# Side-chain swaps in a nanobody against a DUF2442 protein

The target was a DUF2442 domain-containing protein from Eubacteriales.

Target sequence: MYIIDDVAYAEDSRPALRVCGVRPLPNHRLWVRFNDGNAKEVDFTPILNDPAFIPLQDEKVFSRAYLDFNTVVWDDGKIDISPDWLYKNGVTVDSVMPA

Starting nanobody, numbered sequentially: QVQLVESGGSLVQPGGSLRLSCAASGRTSSIYAMGWFRQAPGKEREFVAAIKRNRVRPNYADSAKGRFTLSRDNTKNTVYLQMNSLKPDDTAVYYCAASVIGGIITDPNSYSYWGQGTQVTVSS

Predicted structure:
Amino acid sequence: MYIIDDVAYAEDSRPALRVCGVRPLPNHRLWVRFNDGNAKEVDFTPILNDPAFIPLQDEKVFSRAYLDFNTVVWDDGKIDISPDWLYKNGVTVDSVMPA
Amino acid sequence: QVQLVESGGSLVQPGGSLRLSCAASGRTSSIYAMGWFRQAPGKEREFVAAIKRNRVRPNYADSAKGRFTLSRDNTKNTVYLQMNSLKPDDTAVYYCAASVIGGIITDPNSYSYWGQGTQVTVSS
């Protein structure tokens, strides 16, 4: 997190985030790697009851996450999620992809 | 918080054109997608068009393809809907919407912020 005090910036001055890797984990979690080299584990439990994400309650759907245009998608691309949301709501973890 | 303000709704003859605008303010850097829905009397709110931050091409409903064009001015956090060849069936309240999290781009439930709506009436 950077404070840039003498210059008028947008609230988010970082380069556009792109997802470079994704691995579904047990218990509705994802491992995600971003273009800045960081990896995050993201717990989807808090949003599984949001109407837009109800299909992800099914583990078969959730476990088939993949990348399309550097964005995590499910269900043949019909469901996606903001890379910025993943970044802000994930917990930083080791950059090594889980087994 | 994000605030959305629509403008440009009007009465227009069939075959005419209108340009709707939606200006976003507040925490606009959190917006992942912006677009337009519409609601005619007695009908459910339906998707018209939207654009994602990370994509160049907008998504259009079948009813909009070829007639409507969505564009974005990133310097003003504003999206525009250019509507051409308007028909009476296009009469509706048009709502601007913004999504922070994502979801299904054609599903109103994927959008957290909504404008007040702007009336478009296509009638002779």

Every structure and binding effect described here came from computation, not experiment.

## 1. Ser29 and Asp107

With aspartate in place of Ser29 (CDR1) and leucine in place of Asp107 (CDR3), the binder was predicted to bind more tightly. Position 29 made no steady contact either way, and Leu107 only grazed target Pro51 and Ala52. Nearby, however, binder Ile104 gained packing against target Ala52 and Pro55, plus a backbone hydrogen bond to Ala52, so CDR3 may have settled better. This variant became the current lead, the base for further swaps until something beat it.

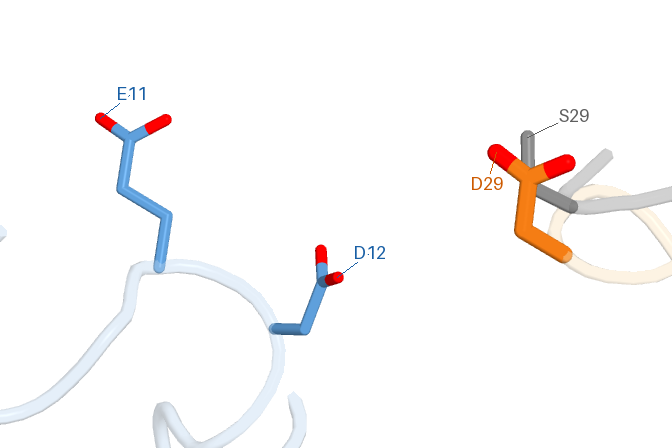
Aspartate in place of Ser29 near target Glu11 and Asp12, with the old side chain gray, the new one orange and the target blue. The close-ups each come from a single predicted structure, whose polar contacts are dashed; only those that persist from model to model count as bonds in the text.

## 2. Tyr32, Val100 and Gly103

Phenylalanine in place of Tyr32, leucine in place of Val100 and tyrosine in place of Gly103 were expected to impair engagement severely. No reliable pose emerged. Binder Tyr32 and the Gly103 backbone had both hydrogen-bonded to target Asp80. Losing the hydroxyl or crowding the glycine site could each have disturbed that arrangement.

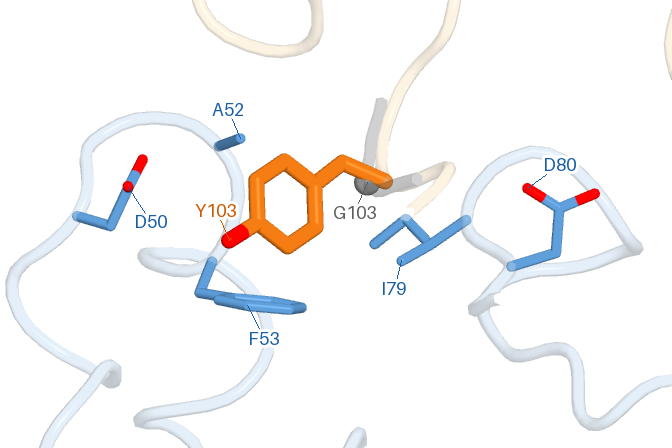
Tyrosine in place of Gly103, with target Ala52, Phe53, Ile79 and Asp80.

## 3. Ile101, Ile104 and Asn109

The variant with valine in place of Ile101, threonine in place of Ile104 and glycine in place of Asn109 engaged the modelled target less strongly than the current lead. Val101 kept most of its hydrophobic contacts. Thr104 added a hydrogen bond to the target's Ala52 backbone but lost the packing on Ala52, Pro55 and Ile79, while Gly109 gave up target Pro51. The polar bond apparently could not repay the lost nonpolar contact.

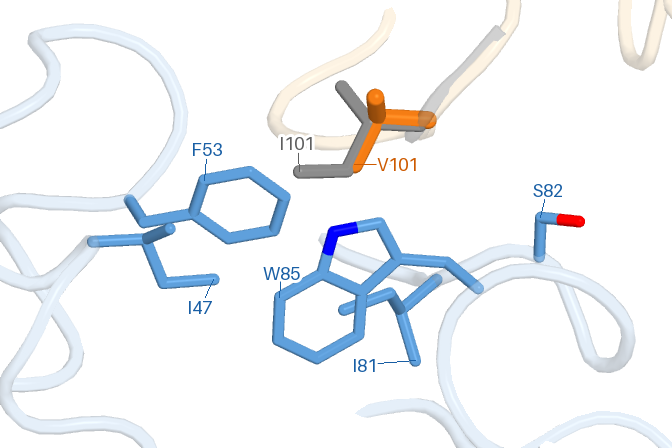
Valine in place of Ile101, with target Ile47, Phe53, Ile81 and Trp85.

## 4. Lys52 and Ile101

Arginine in place of Lys52 (CDR2), with valine in place of Ile101, left predicted affinity about as it was. Arg52 retained the salt bridge to target Asp80 and added a hydrogen bond to the Gly77 backbone. Val101 lost target Ile47 but held Phe53, Ile81 and Trp85. Valine thus seemed tolerable, pointing to the other swaps in variant 3, although arginine could have masked a cost. Neither swap was kept.

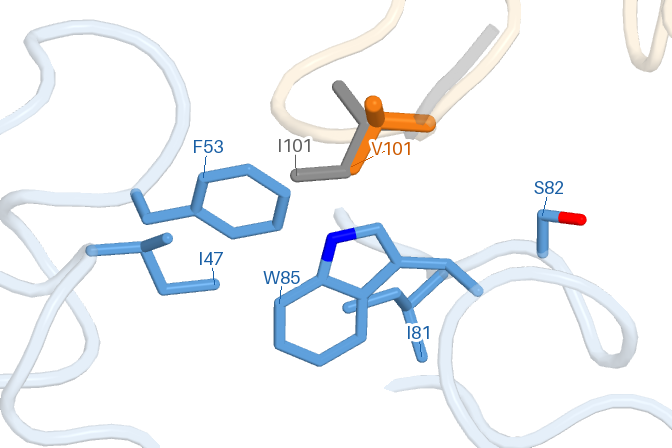
Valine in place of Ile101 beside target Phe53, Ile81, Ser82 and Trp85.

## 5. Arg53 and Asn54

With isoleucine in place of Arg53 and serine in place of Asn54, the binder appeared in the model to bind less tightly. Ile53 could not reproduce the salt bridge to target Asp84, and the shorter Ser54 lost the hydrogen bond to target Thr71. Both polar links plausibly helped hold CDR2.

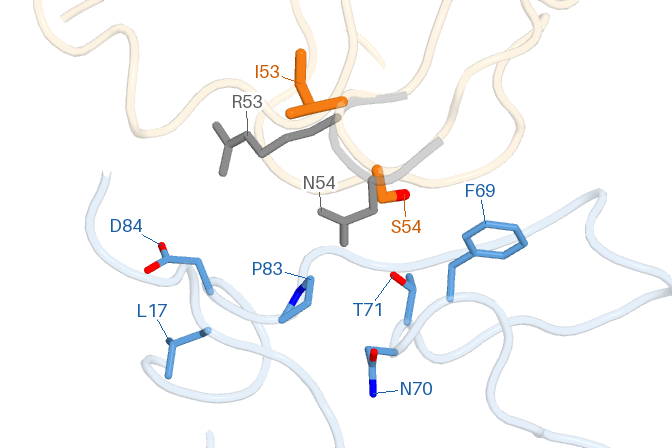
Isoleucine in place of Arg53 and serine in place of Asn54, with target Thr71 and Asp84.

## 6. Tyr32, Ile101 and Gly103

Arginine in place of Tyr32, phenylalanine in place of Ile101 and glutamate in place of Gly103 were predicted to impair engagement badly. The binder adopted a different pose. Arg32 left target Asp80 for Asp84, Phe101 lost target Ile81, and Glu103 lay against target Thr71, Ser82 and Pro83. The larger CDR3 side chains may not have fitted the original arrangement.

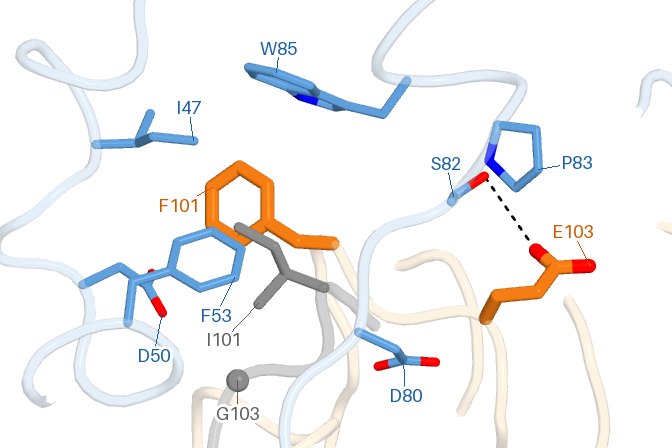
Phenylalanine in place of Ile101 and glutamate in place of Gly103, with target Phe53, Asp80, Ser82 and Trp85.

## 7. Arg53 and Arg55

The variant with tyrosine in place of Arg53 and lysine in place of Arg55 had weaker computed binding than the current lead. Tyr53 made no lasting contact, so the bridge to target Asp84 vanished again. Lys55 still paired with target Asp68 and rested on Phe69, but lost a hydrogen bond to the Asp68 backbone. Together with variant 5, this suggested that position 53 benefited from a positive charge.

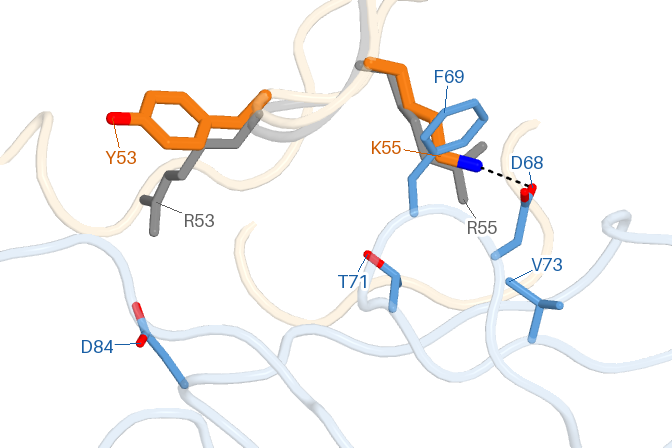
Tyrosine in place of Arg53 and lysine in place of Arg55, with target Asp68, Phe69 and Asp84.

## 8. Gly103 and Ser110

Lysine in place of Gly103, with threonine in place of Ser110, sharply weakened predicted affinity. The model found no dependable pose. Ser110 had only brushed target Ala52, so the likelier cause was a long side chain where the binder's backbone met that of target Asp80.

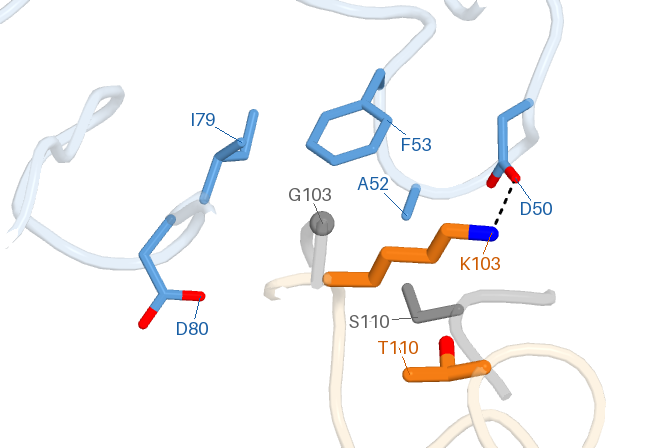
Lysine in place of Gly103 and threonine in place of Ser110, with target Ala52, Phe53 and Asp80.

## 9. Gly103 and Asn109

With histidine in place of Gly103 and methionine in place of Asn109, the binder was predicted to bind far less tightly. His103 kept the backbone bond to target Asp80, and Met109 still lay on target Pro51. However, binder Ile104 lost its bond to target Ala52 and its packing on Pro55. Extra bulk may have dislodged this neighbor.

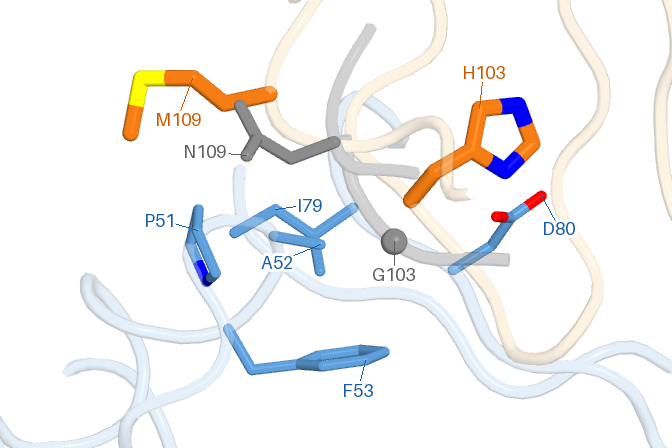
Histidine in place of Gly103 and methionine in place of Asn109, with target Pro51, Ala52 and Asp80.

## 10. Tyr32 and Val56

Histidine in place of both Tyr32 and Val56 was expected to enhance engagement. His32 preserved the hydrogen bond to target Asp80 with a smaller ring, giving up contact with Pro83. Position 56 had no steady contact before or after. Binder Ile105 gained a backbone bond to target Lys78, Leu107 settled on target Pro51, and Lys52 reached the target's Gly77 backbone. Similar gains accompanied the neutral variant 4, so they did not fully explain the result. This became the current lead.

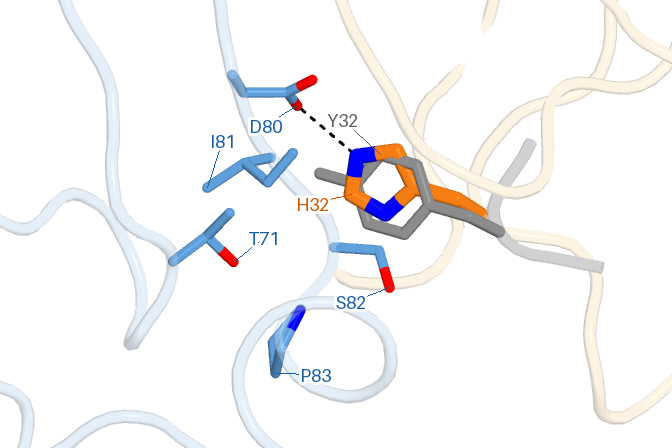
Histidine in place of Tyr32, with target Asp80, Ser82 and Pro83.

## 11. Ile101 and Gly103

The variant with leucine in place of Ile101 and serine in place of Gly103 engaged the modelled target far less strongly than the current lead. Leu101 kept its contacts and added target Ile81. Ser103 pressed against target Ala52 and Phe53, while binder Ile104 again lost its Ala52 bond and Pro55 packing. Even a small side chain at 103 seemed too much, though it was never tested alone.

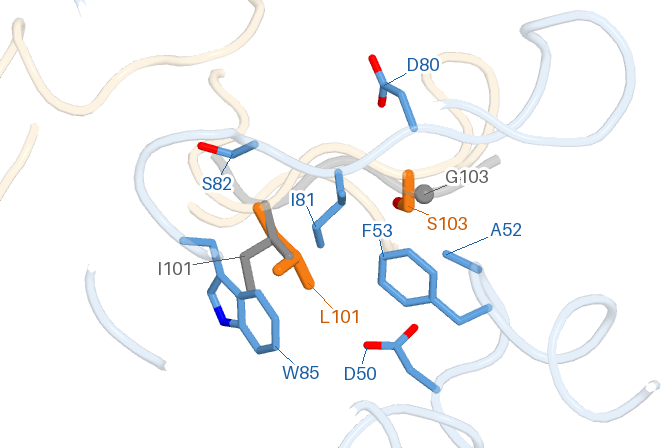
Leucine in place of Ile101 and serine in place of Gly103, with target Ala52, Phe53, Asp80 and Trp85.

## 12. Lys52, Arg55 and Val100

Arginine in place of Lys52, serine in place of Arg55 and isoleucine in place of Val100 improved predicted affinity. Arg52 now bridged both target Asp68 and Asp80, bonded to the Asp68 backbone and lay against Thr71. Ser55 surrendered its salt bridge but stayed on target Phe69, joined by binder Arg57. Ile100, like valine, only skimmed target Ser82. Since Arg52 had not reached Asp68 in variant 4, removing Arg55 may have freed that partner. All three swaps entered the current lead.

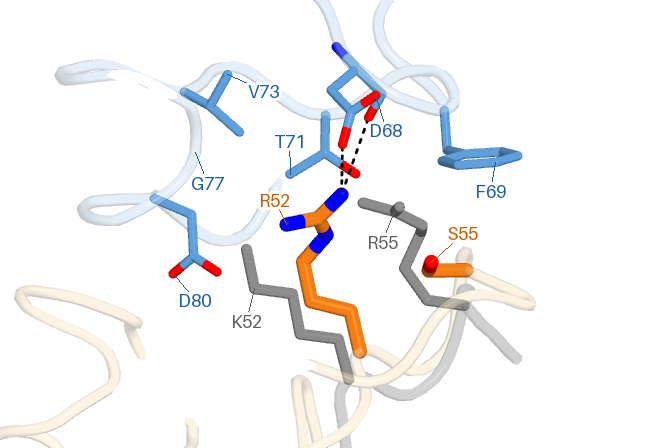
Arginine in place of Lys52 and serine in place of Arg55, with target Asp68, Phe69, Thr71 and Asp80.

## 13. Arg52, Ile104 and Asn109

With serine in place of both Arg52 and Ile104, and glycine in place of Asn109, the binder was predicted to bind less tightly. Ser52 offered one hydrogen bond to target Asp80 instead of bridging two aspartates. Ser104, like threonine earlier, traded hydrophobic packing for a bond to the target's Ala52 backbone, and Gly109 lost target Pro51. Any of these losses could have mattered.

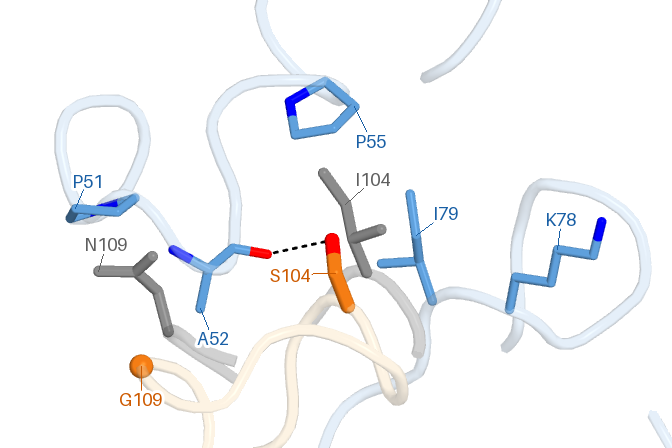
Serine in place of Ile104 and glycine in place of Asn109, with target Pro51, Ala52, Pro55 and Ile79.

## 14. Ser55, Arg57 and Gly102

Leucine in place of Ser55, tyrosine in place of Arg57 and aspartate in place of Gly102 were expected to impair engagement greatly. No trustworthy pose remained. Tyrosine could not replace Arg57's salt bridge to target Asp68, and Asp102 would have brought bulk and a like charge close to target Asp80.

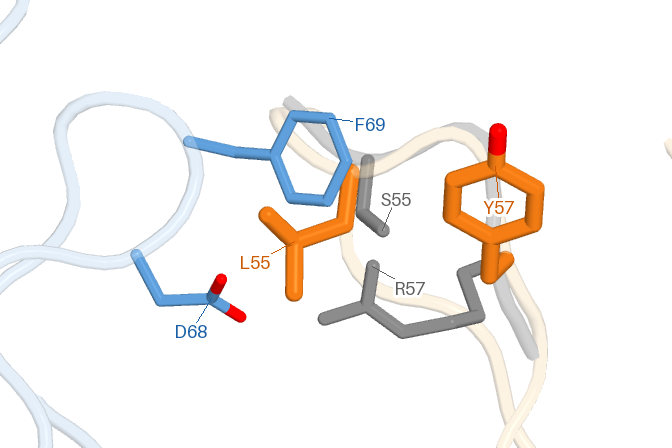
Leucine in place of Ser55 and tyrosine in place of Arg57, overlaid on the earlier pose near target Asp68 and Phe69.

## 15. Asn54, Arg57 and Ile101

The variant with histidine in place of Asn54, glycine in place of Arg57 and methionine in place of Ile101 had weaker computed binding than the current lead. The pose shifted. His54 lost the hydrogen bond to target Thr71, and Gly57 lost target Asp68 and Phe69. Met101 kept its contacts and added target Ile47, making CDR2 the likelier source of the loss.

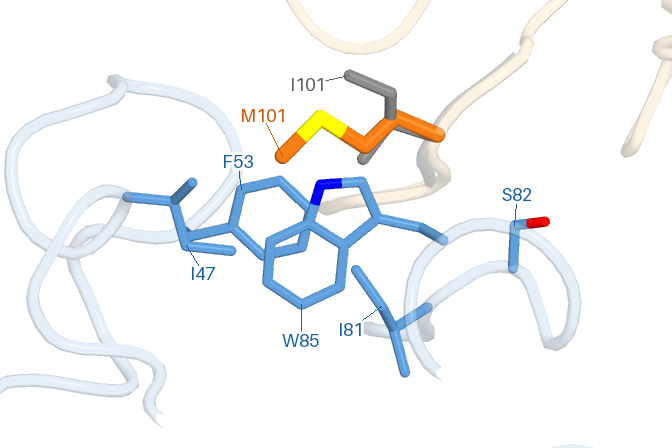
Methionine in place of Ile101, with target Ile47, Phe53 and Trp85.

## 16. Asp29, Asn54 and Gly102

Methionine in place of Asp29, histidine in place of Asn54 and lysine in place of Gly102 greatly weakened predicted affinity. The binder could not be placed reliably. Variant 15 had retained a pose with His54, and Asp29 had hardly met the target, so suspicion fell on Lys102.

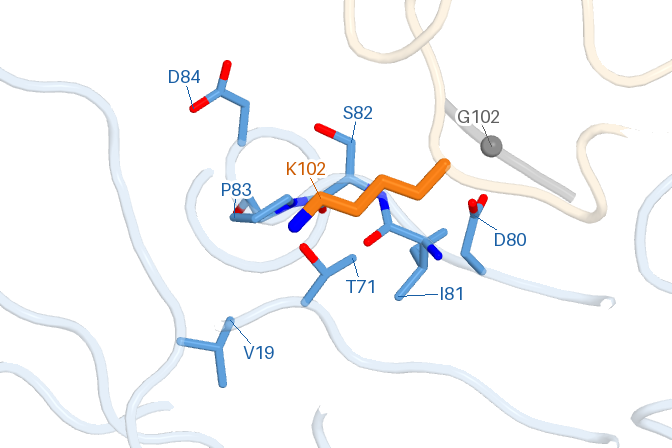
Lysine in place of Gly102, overlaid on the earlier pose near target Asp80, Ile81 and Ser82.

## 17. Asn54, Gly102 and Ser110

With histidine in place of Asn54 and aspartate in place of both Gly102 and Ser110, the binder was predicted to bind far less tightly. Again no credible pose emerged. Gly102 had sat lightly against target Ala52, Phe53 and Asp80. Both charges had now fared poorly there, suggesting a problem of space or backbone shape.

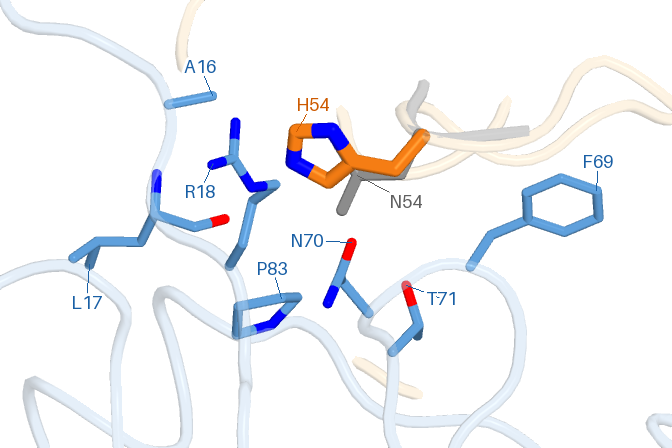
Histidine in place of Asn54, overlaid on the earlier pose near target Leu17, Phe69 and Thr71.

## 18. Ile100, Gly102 and Ser110

Leucine in place of Ile100, glutamine in place of Gly102 and arginine in place of Ser110 were expected to impair engagement severely. Leu100 made no steady contact, while Gln102 hydrogen-bonded to target Ser82 and Arg110 paired with target Asp50. But the pose shifted, and binder His32 lost its packing on target Asp80 and Ser82. The new bonds apparently came at the expense of the established fit.

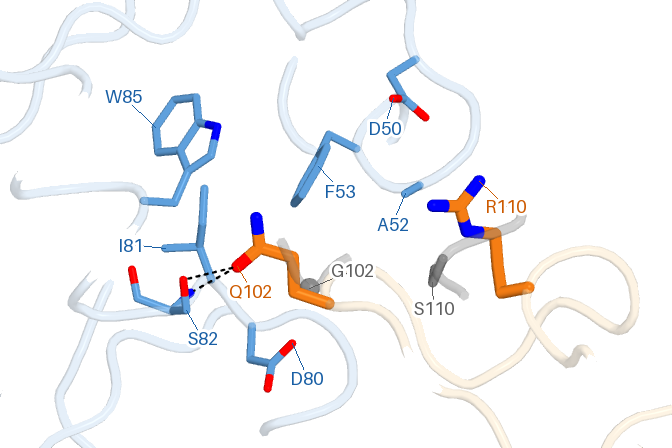
Glutamine in place of Gly102 and arginine in place of Ser110, with target Asp50, Ala52, Ile81 and Ser82.

## What the predictions favored

Variant 12 was the best overall, with a confidently modelled interface and much stronger predicted binding than the start. It carried Asp29, His32, Arg52, Ser55, His56, Ile100 and Leu107 as its changes.

Final sequence: QVQLVESGGSLVQPGGSLRLSCAASGRTDSIHAMGWFRQAPGKEREFVAAIRRNSHRPNYADSAKGRFTLSRDNTKNTVYLQMNSLKPDDTAVYYCAASIIGGIITLPNSYSYWGQGTQVTVSS

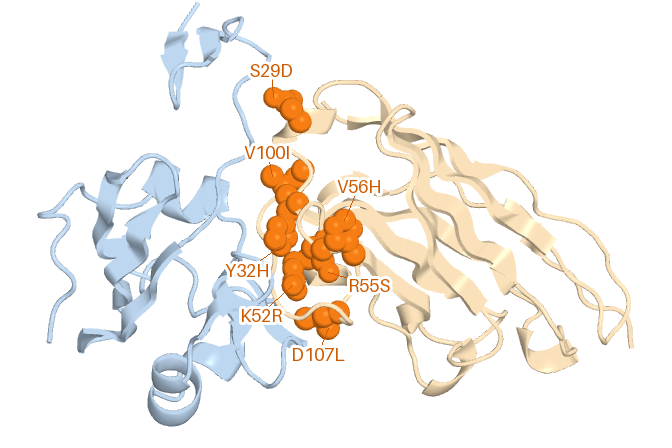
The final complex, with the target pale blue, the binder pale orange and the changed side chains as orange spheres.

No swap was tested alone, so these preferences are inferences. Against the target's acidic face, the predictions favored arginines at binder positions 52, 53 and 57, serving Asp68, Asp80 and Asp84. They also favored hydrogen-bonding side chains: histidine at 32 for target Asp80, and asparagine at 54 for target Thr71. A small serine sufficed at 55 alongside Arg52.

In CDR3, they favored an aliphatic side chain at 101 against target Phe53 and Trp85, isoleucine at 104 against target Ala52, Pro55 and Ile79, and Leu107 and Asn109 on target Pro51. Backbone hydrogen bonds from binder residues 101, 103, 104 and 105 fastened this loop to the target.

The changes to avoid were small polar residues at 104, loss of the CDR2 links to the target's aspartates and, above all, side chains at 102 or 103. Every variant that replaced either glycine was predicted to bind far worse.